# A nanobody against a Paenibacillus spike base protein

The target is a spike base protein of the RCAP_Rcc01079 family from Paenibacillus, or possibly one domain of it. Its binding site combines strands, neighbouring loops and the N-terminal tail.

Target sequence: MSTRMSSRLDPLPVKQASDYVAVTPSDTADLPDGKCVGIYCGVGGDVAVVSPSGNAVTIKAVPAGVPLFLPAKRIKATGTTATNILALY

Starting nanobody, 123 residues: QVQLVESGGGLVQPGGSLRLSCAASGRFLEGLMINWVRQPPGKGLEWVSGIIWSGGTTVYADSVEGRFTIIRDNDKKMVYLQMTSLKTEDTAVYYCAKDGGRLSFEVEYLTSEGQGTQVTVSS

Backbone model:
């Protein structure tokens, strides 16, 4: 019998994006279009983010050209070595 | 659905190392992420690290990045958390957890079936 880490589970969206928005990484500003549902990097590397709940998180060695459907509210400049980053909505 | 059971906890001194194991069984879904979540004494759940099963991309809470390494062994259907440079604040019950079909490092979207494994970092 499984134990939920939370008492609530909403249906998750399908793994696709409706829009792609260029990101300027920032240590102080959240993404202007709101929390993204994914990240795409033109040049691979690490991506440091703030999660939707506010946790500082590092995604290691994100491959170039592959959308990753991990959510974020901010993409930080410090800790991010990937470039040509798009936020997926 | 994949089933996850964690083990490998113990008592270690500060600066020490320990490797936790998460045994996976059942059907793996595309996009599945296996996660480590911990609960320090008297505190709520804290997401620690995750690995996307299909591509091996790893994700770390900044508090453990550089000290912990999450490792996948596809042949044995195992995920490990290699912990080094352990600190007293790493003391917690550690759980292996999965998302419900969406990649997530938010604890409210994760589920666990194990009882957890206790890690105690103390002199």
């Amino acid at each position: 019998m499984s134990t939920r880490m939370s008492s609530r589970l909403d249906p998750l969206p399908v793994k696709q994006a409706s829009d792609y928005v260029a990101v300027t990484p920032s240590d102080t500003a959240d993404l202007p279009d709101g929390k993204c549902v994914g990240i795409y990097c033109g040049v691979g590397g690490d991506v440091a983010v703030v999660s939707p709940s506010g946790n500082a998180v590092t995604i290691k060695a994100v491959p170039a050209g592959v959308p990753l459907f991990l959510p974020a509210k901010r993409i930080k400049a410090t800790g991010t070595t990937a470039t040509n980053i798009l936020a997926l909505y | 659905q994949v089933q996850l059971v964690e083990s490998g906890g113990g008592l270690v001194q500060p600066g020490g190392s320990l490797r936790l194991s998460c045994a996976a069984s059942g059907r793996f879904l595309e996009g599945l992420m296996i996660n480590w979540v911990r609960q320090p004494p008297g505190k709520g759940l804290e997401w620690v690290s995750g690995i996307i099963w299909s591509g091996g991309t790893t994700v770390y809470a900044d508090s453990v990045e550089g000290r912990f390494t999450i490792i996948r062994d596809n042949d044995k259907k195992m995920v490990y958390l290699q912990m080094t440079s352990l600190k007293t604040e790493d003391t917690a019950v550690y759980y292996c957890a999965k998302d419900g079909g969406r990649l997530s490092f938010e604890v409210e979207y994760l589920t666990s079936e194990g009882q957890g494994t206790q890690v105690t970092v103390s002199s």

Every structure and binding effect here is computed; none is measured. Numbering runs sequentially along each chain, without an antibody scheme. Residues belong to the binder unless marked as the target's.

## The target's strand and the surface beside it

Thr57 grazes target Ile59, Lys60, Pro63 and Leu68, while Thr58 and Ser112 form backbone hydrogen bonds with target Lys60 and Thr3, respectively. What's the binding verdict on Thr57Gln, Thr58Trp and Ser112Ile together?

Prediction: unfavourable, with much weaker binding. The mutant has no reliable placement on the target, so contacts cannot explain the loss. The starting design stays.

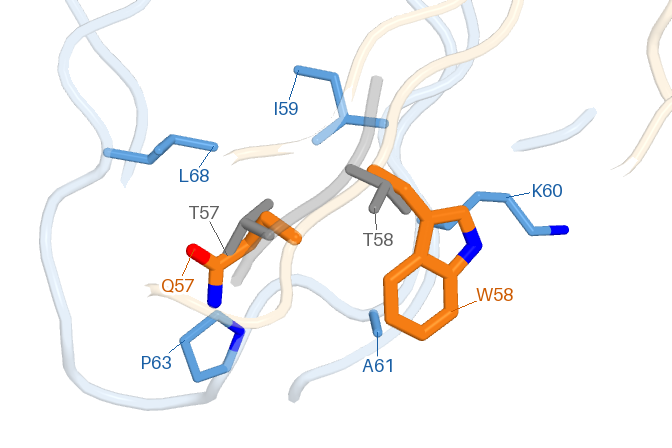
Thr58Trp and Thr57Gln near target Ile59, Lys60 and Pro63, with old side chains gray, new ones orange and target residues blue. Each close-up shows one of several predicted models, with close polar atoms joined by dashes; the text counts only contacts that most of the models share.

Phe105 rests against target Ser51, Val57, Leu70 and Pro71. Is a mutant combining Phe105Ala with Thr58Lys, beside target Lys60, expected to bind more tightly than the best design so far?

Prediction: no, far less tightly. No convincing complex emerges. Removing the ring may empty a hydrophobic patch, and the added lysine may repel target Lys60.

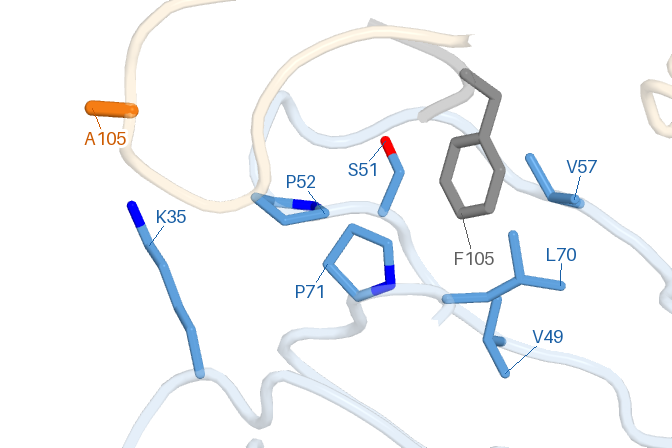
Phe105Ala overlaid on the earlier pose, by target Val57, Leu70 and Pro71.

## The binder's long loop and the target's tail

Arg102 lies against target Pro13 and Thr111 against target Arg4, while Tyr109 has no lasting partner. With Arg102Gln, Tyr109Lys and Thr111Leu, would the modelled complex be more or less stable?

Prediction: less stable. Its geometry is uncertain, and no single mutation can be blamed.

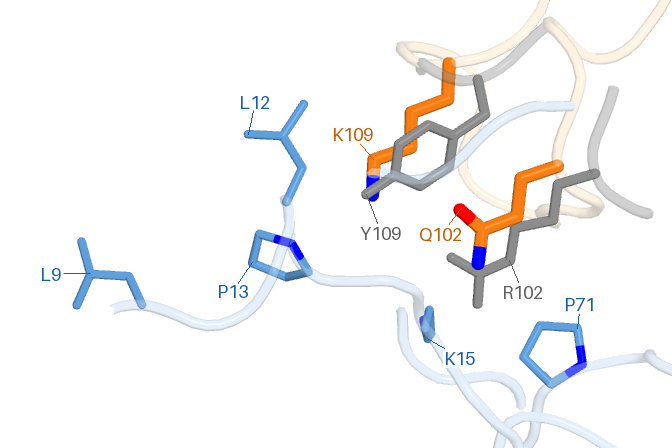
Arg102Gln and Tyr109Lys near target Leu9, Leu12 and Pro13.

Ser104 brushes target Leu70, and the backbone of Glu108 hydrogen-bonds to target Ser6. How would you characterise the effect of Ser104Phe with Glu108Met?

Prediction: unfavourable, as binding suffers greatly. No dependable contacts remain to inspect. Two hydrophobic replacements for polar residues might change how the loop folds.

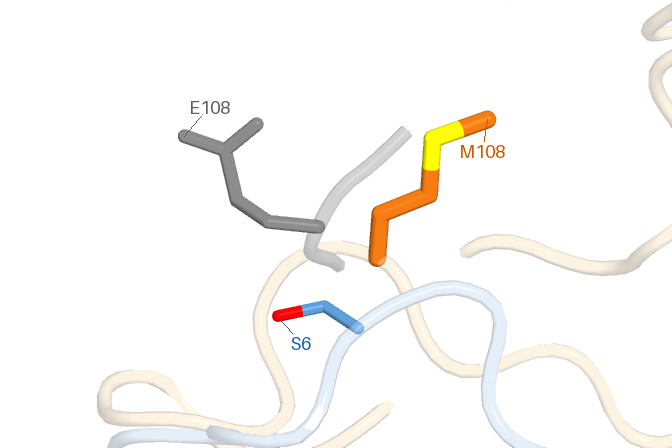
Glu108Met overlaid on the earlier pose, beside target Ser6.

Return to the residues touching target Pro13 and Arg4. What's the verdict on Arg102Met with Thr111Leu?

Prediction: much weaker binding, with no clear docking position. Methionine keeps much of arginine's length but loses its charge. That could matter, though Thr111Leu is also common to both mutants at these positions.

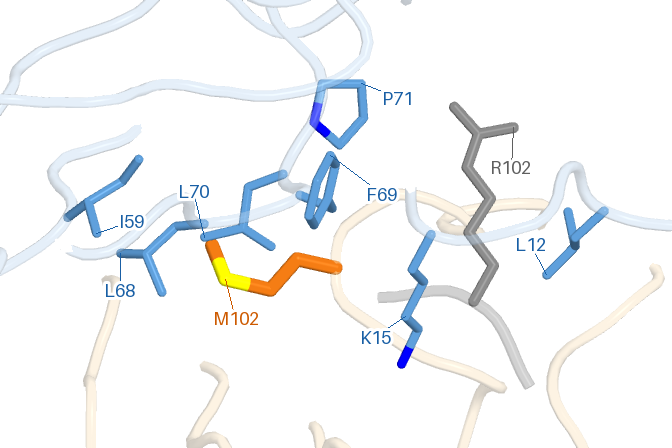
Arg102Met on the earlier pose, near target Leu12, Lys15 and Phe69.

Glu106 hydrogen-bonds to target Ser51 and Ser53 and leans on target Pro52. Glu30 skims target Lys15, and Tyr109 has no regular contact. Should a mutant with Glu30Asp, Glu106Ser and Tyr109Ile bind more tightly in the model?

Prediction: no, far less tightly. The arrangement is unresolved, but serine probably lacks the reach to replace glutamate's hydrogen bonds.

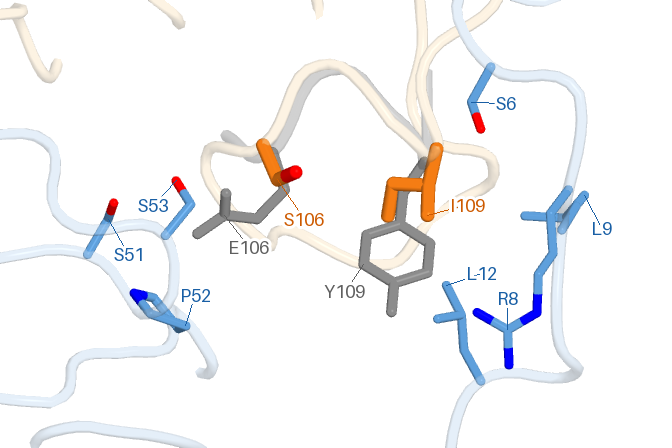
Glu106Ser and Tyr109Ile on the earlier pose, with target Arg8, Ser51 and Ser53.

Glu108 and Ser112 hold target Ser6 and Thr3 through the binder's backbone. Would Glu108Gln with Ser112Gln make the computed complex more or less stable?

Prediction: much less stable, without a trustworthy structure. Glutamine could make the same backbone bonds, so those contacts do not explain the result.

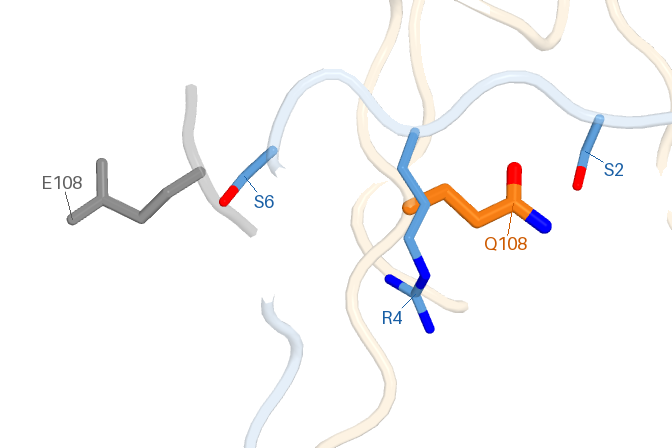
Glu108Gln on the earlier pose, near target Ser2, Arg4 and Ser6.

Leu110 meets target Met5 through both packing and backbone pairing; Thr58 pairs with target Lys60, and Arg102 touches target Pro13. What effect do Thr58Gln, Arg102Tyr and Leu110Phe have?

Prediction: binding suffers severely. The binder cannot be placed with confidence, perhaps because the new rings are hard to accommodate.

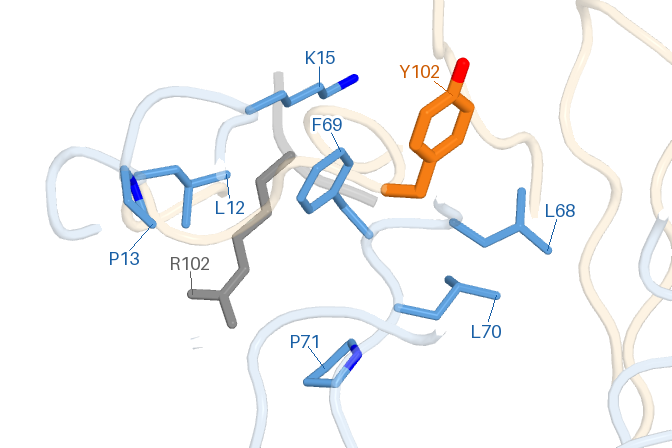
Arg102Tyr on the earlier pose, near target Pro13, Lys15 and Phe69.

What's the verdict on Glu106Gly with Leu110Phe, which alter the partners of the target's Ser51–Ser53 loop and its Met5?

Prediction: much weaker binding, again with no settled complex. Glycine removes the hydrogen-bonding side chain and may loosen the binder's loop, although Leu110Phe could also contribute.

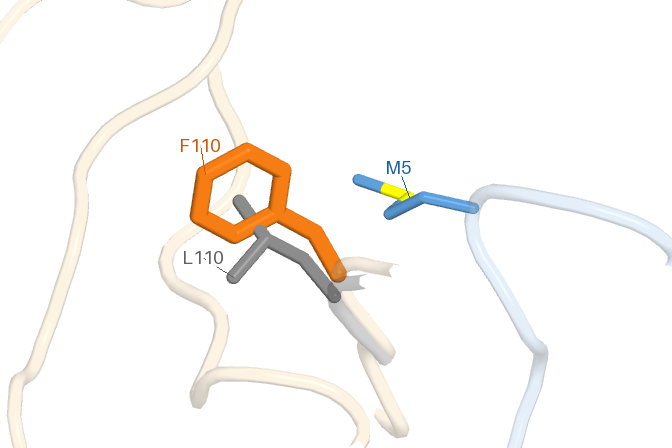
Leu110Phe on the earlier pose, beside target Met5.

## The patch around target Leu70 and Pro71

Ser104 grazes target Leu70, and Phe105 sits among target Ser51, Val57, Leu70 and Pro71. Is the Ser104Thr, Phe105Tyr mutant expected to bind more tightly than the best design so far?

Prediction: yes, more tightly, and both mutations carry forward. Tyr105 keeps the ring's packing and adds a hydrogen bond to the backbone of target Pro71. Thr104 still only grazes target Leu70, and Thr111 loses its packing against target Arg4. The tyrosine hydroxyl is a plausible source of the gain, though it is not tested alone.

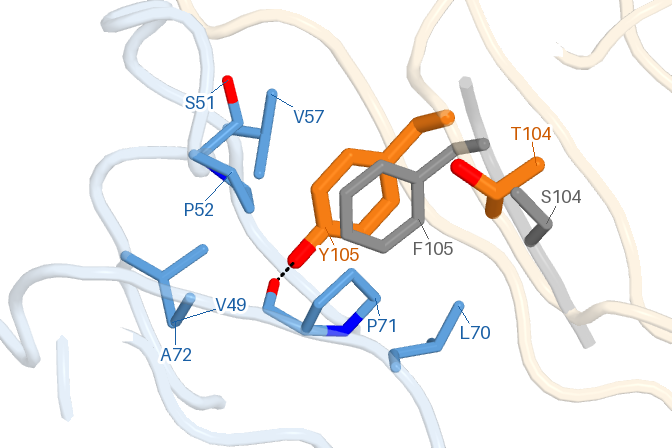
Phe105Tyr and Ser104Thr with target Ser51, Val57, Leu70 and Pro71.

Tyr105 now occupies that patch, Gly101 brushes target Lys15, and Phe28 has no steady partner. Would Phe28Thr, Gly101Ala and Tyr105Asp leave the modelled complex more or less stable?

Prediction: far less stable, with no reliable pose. A short, charged aspartate probably suits this largely nonpolar surface poorly.

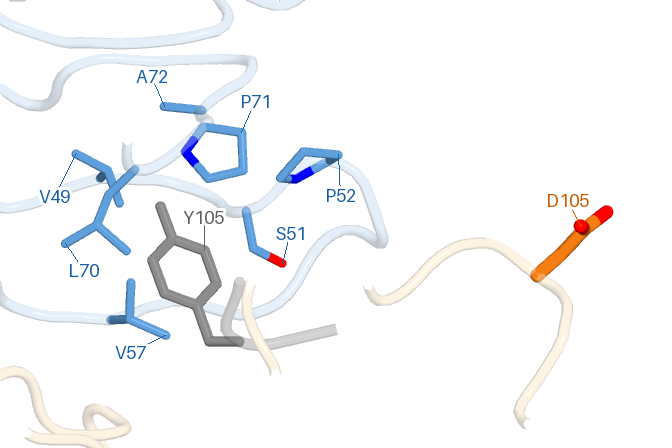
Tyr105Asp on the earlier pose, by target Val57, Leu70 and Pro71.

How would you characterise Tyr105His, in the same patch, combined with Thr57Ser, at the light contact around target Ile59?

Prediction: strongly unfavourable for binding, and the new contacts are uncertain. Histidine is aromatic but smaller and more polar, so it may reproduce neither tyrosine's packing nor its reach.

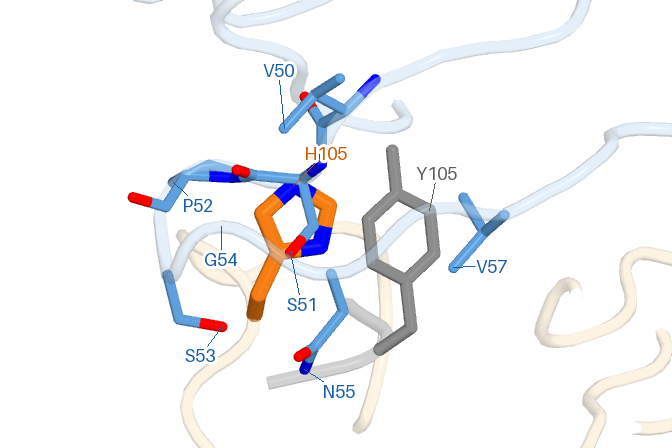
Tyr105His on the earlier pose, near target Ser51, Pro52 and Val57.

In the best design so far, Arg102's backbone bonds to target Lys15, Tyr105 bonds to target Pro71, and Ser112 has no persistent contact. What's the verdict on Arg102Lys, Tyr105Arg and Ser112Ile?

Prediction: much weaker binding, with no credible placement. Arginine has length to spare at position 105, but burying its charge there could be costly.

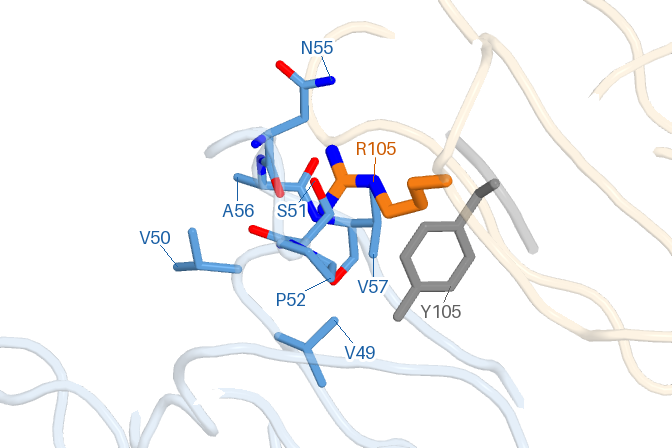
Tyr105Arg on the earlier pose, near target Val49, Ser51 and Val57.

## The surface from target Ile59 to Leu70

Thr57 lightly touches target Ile59, Lys60, Pro63 and Leu68; Thr58 pairs with the backbone of target Lys60; Gly100 has no stable contact. Do Thr57Val, Thr58Glu and Gly100Trp give tighter computed binding?

Prediction: yes, tighter, and all three are kept. Their contacts are essentially unchanged and offer no clear explanation. Valine may suit its mostly nonpolar neighbours, and glutamate may be attracted to target Lys60, although no salt bridge appears between them.

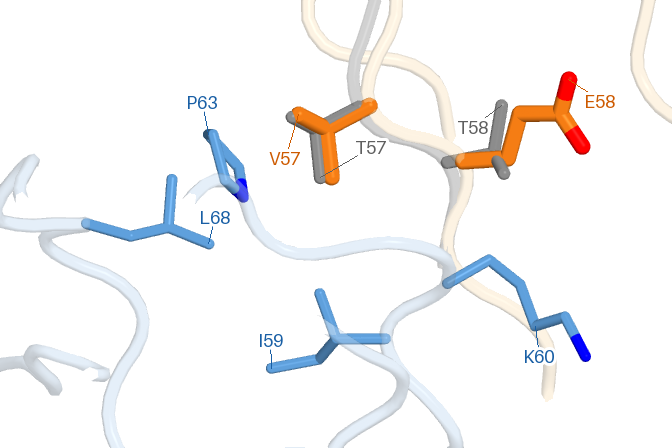
Thr57Val and Thr58Glu beside target Ile59, Lys60, Pro63 and Leu68.

Thr104 skims target Leu70, next to the patch that Tyr105 covers. With Thr104Trp and Tyr105Thr, would the modelled complex be more or less stable?

Prediction: much less stable, and its structure is doubtful. A large ring at 104 apparently cannot compensate for losing the one at 105.

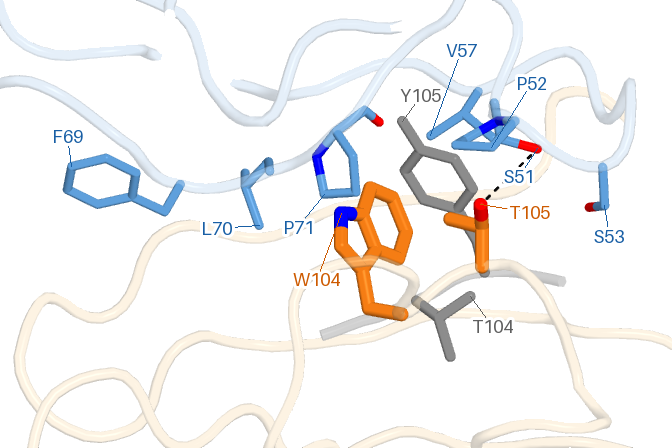
Tyr105Thr and Thr104Trp near target Val57, Phe69, Leu70 and Pro71.

Leu103 now nestles against target Phe69 and Leu70, while Gly55 makes no consistent contact. What is the effect of Gly55Thr with Leu103Ile?

Prediction: favourable, as binding improves, and this mutant becomes the best design so far. The binder shifts, Ile103 keeps the same partners, and Thr55 gains none. Isoleucine branches closer to the backbone and may fit this hydrophobic surface better, but either mutation could be responsible.

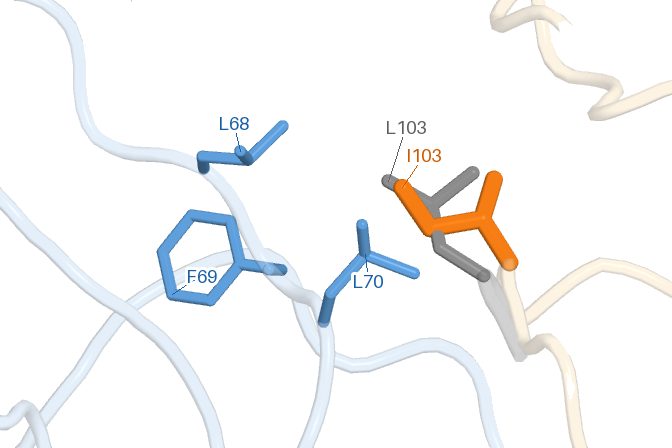
Leu103Ile by target Leu68, Phe69 and Leu70, with the earlier binder overlaid on the mutant's pose.

## The target's serine loop and tail

Glu106 still bonds to target Ser51 and Ser53, Leu110 now only brushes target Met5, and Trp100 lacks a steady partner. What's the verdict on Trp100Arg, Glu106Asp and Leu110Phe?

Prediction: much weaker binding. Asp106 bonds to target Ser53 but loses the bonds to that residue's backbone and to target Ser51, along with the packing. Arg100 finds no partner, Phe110 grazes target Arg4 and Met5, and binder Val57 gains contact with target Leu68. Aspartate keeps the charge but seems too short.

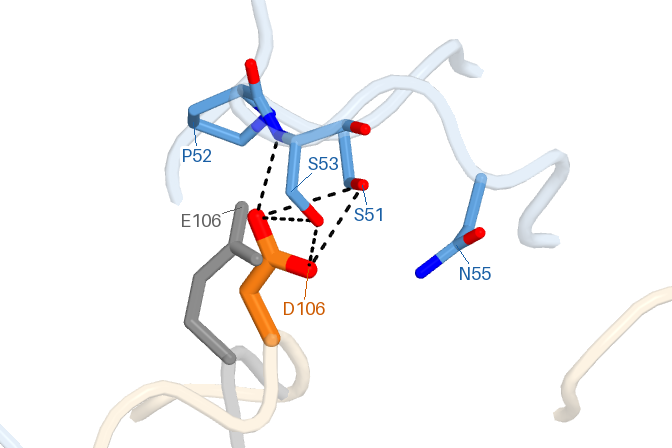
Glu106Asp beside target Ser51, Pro52 and Ser53.

Tyr109 now rests on target Arg8, Val107 skims target Met5 and Ser6, and Leu110 skims that same methionine. Is a mutant with Val107Trp, Tyr109Leu and Leu110Lys expected to bind more tightly?

Prediction: no, far less tightly. Trp107 presses against target Met5, Leu109 loses target Arg8, and Lys110 grazes target Arg4. The binder shifts, bringing its Val57 against target Leu68 and its Tyr105 against target Pro52. Meanwhile Ile103 loses target Phe69, Tyr105 loses target Leu70, and Glu106 loses its bond to target Ser51. The new packing seems to come at the expense of more valuable contacts.

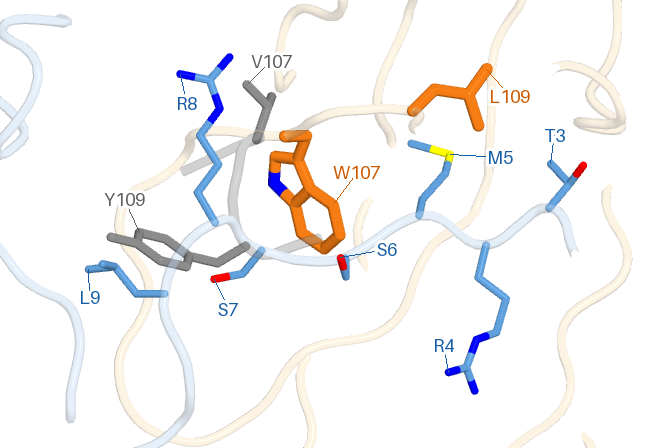
Val107Trp and Tyr109Leu along target Met5, Ser6 and Arg8.

Ile103 lies against target Phe69 and Leu70, Glu106 holds the target's serine loop, and Leu110 brushes target Met5. Would Ile103Thr, Glu106Asp and Leu110Ile make the computed complex more or less stable?

Prediction: less stable. Thr103 and Ile110 make no lasting contact, and Asp106 again bonds only to target Ser53. The pose moves, setting binder Ile52 against target Leu70 and binder Val57 against target Leu68. That probably fails to repay the lost hydrophobic packing and hydrogen bonds.

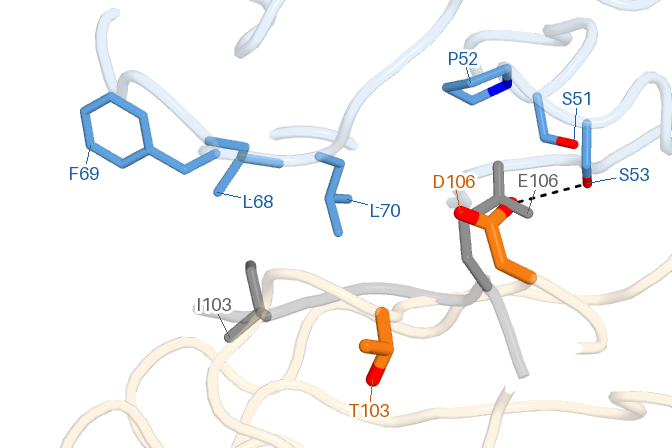
Glu106Asp and Ile103Thr with target Ser51, Ser53, Phe69 and Leu70.

## The whole interface

The best design overall carries Gly55Thr, Thr57Val, Thr58Glu, Gly100Trp, Leu103Ile, Ser104Thr and Phe105Tyr. It is predicted to bind far better than the start, with a confidently modelled interface.

Final sequence: QVQLVESGGGLVQPGGSLRLSCAASGRFLEGLMINWVRQPPGKGLEWVSGIIWSTGVEVYADSVEGRFTIIRDNDKKMVYLQMTSLKTEDTAVYYCAKDWGRITYEVEYLTSEGQGTQVTVSS

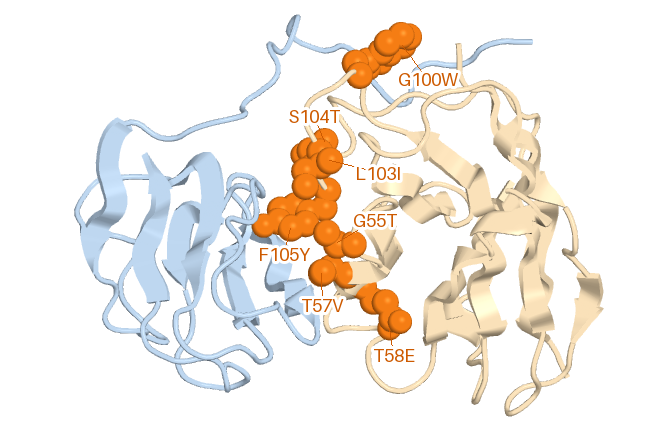
The final complex, with the target pale blue, the binder pale orange and side chains that differ from the start as orange spheres.

What does this target want from a binder? The predictions favour a branched hydrophobic residue at 103 against target Phe69 and Leu70, a tyrosine at 105 that covers the nonpolar patch and bonds to the backbone of target Pro71, and a glutamate at 106 long enough to engage target Ser51 and Ser53.

The favoured model also pairs the backbones of binder residues 58, 60 and 62 with target Lys60, Thr58 and Ala56. Binder Asp62 and Glu65 form salt bridges with target Lys76 and Lys60, and binder Val37, Leu45, Tyr95 and Ala97 surround target Met5. Of these binder positions only 58 is varied, so the case for the others rests on the structure alone.

The predictions argue against small or charged residues or histidine at 105, a shorter side chain at 106, and a polar one at 103. Every mutant that alters Arg102 or positions 107 to 112 also fares worse. Because the mutations always come in groups, each of these preferences remains an inference.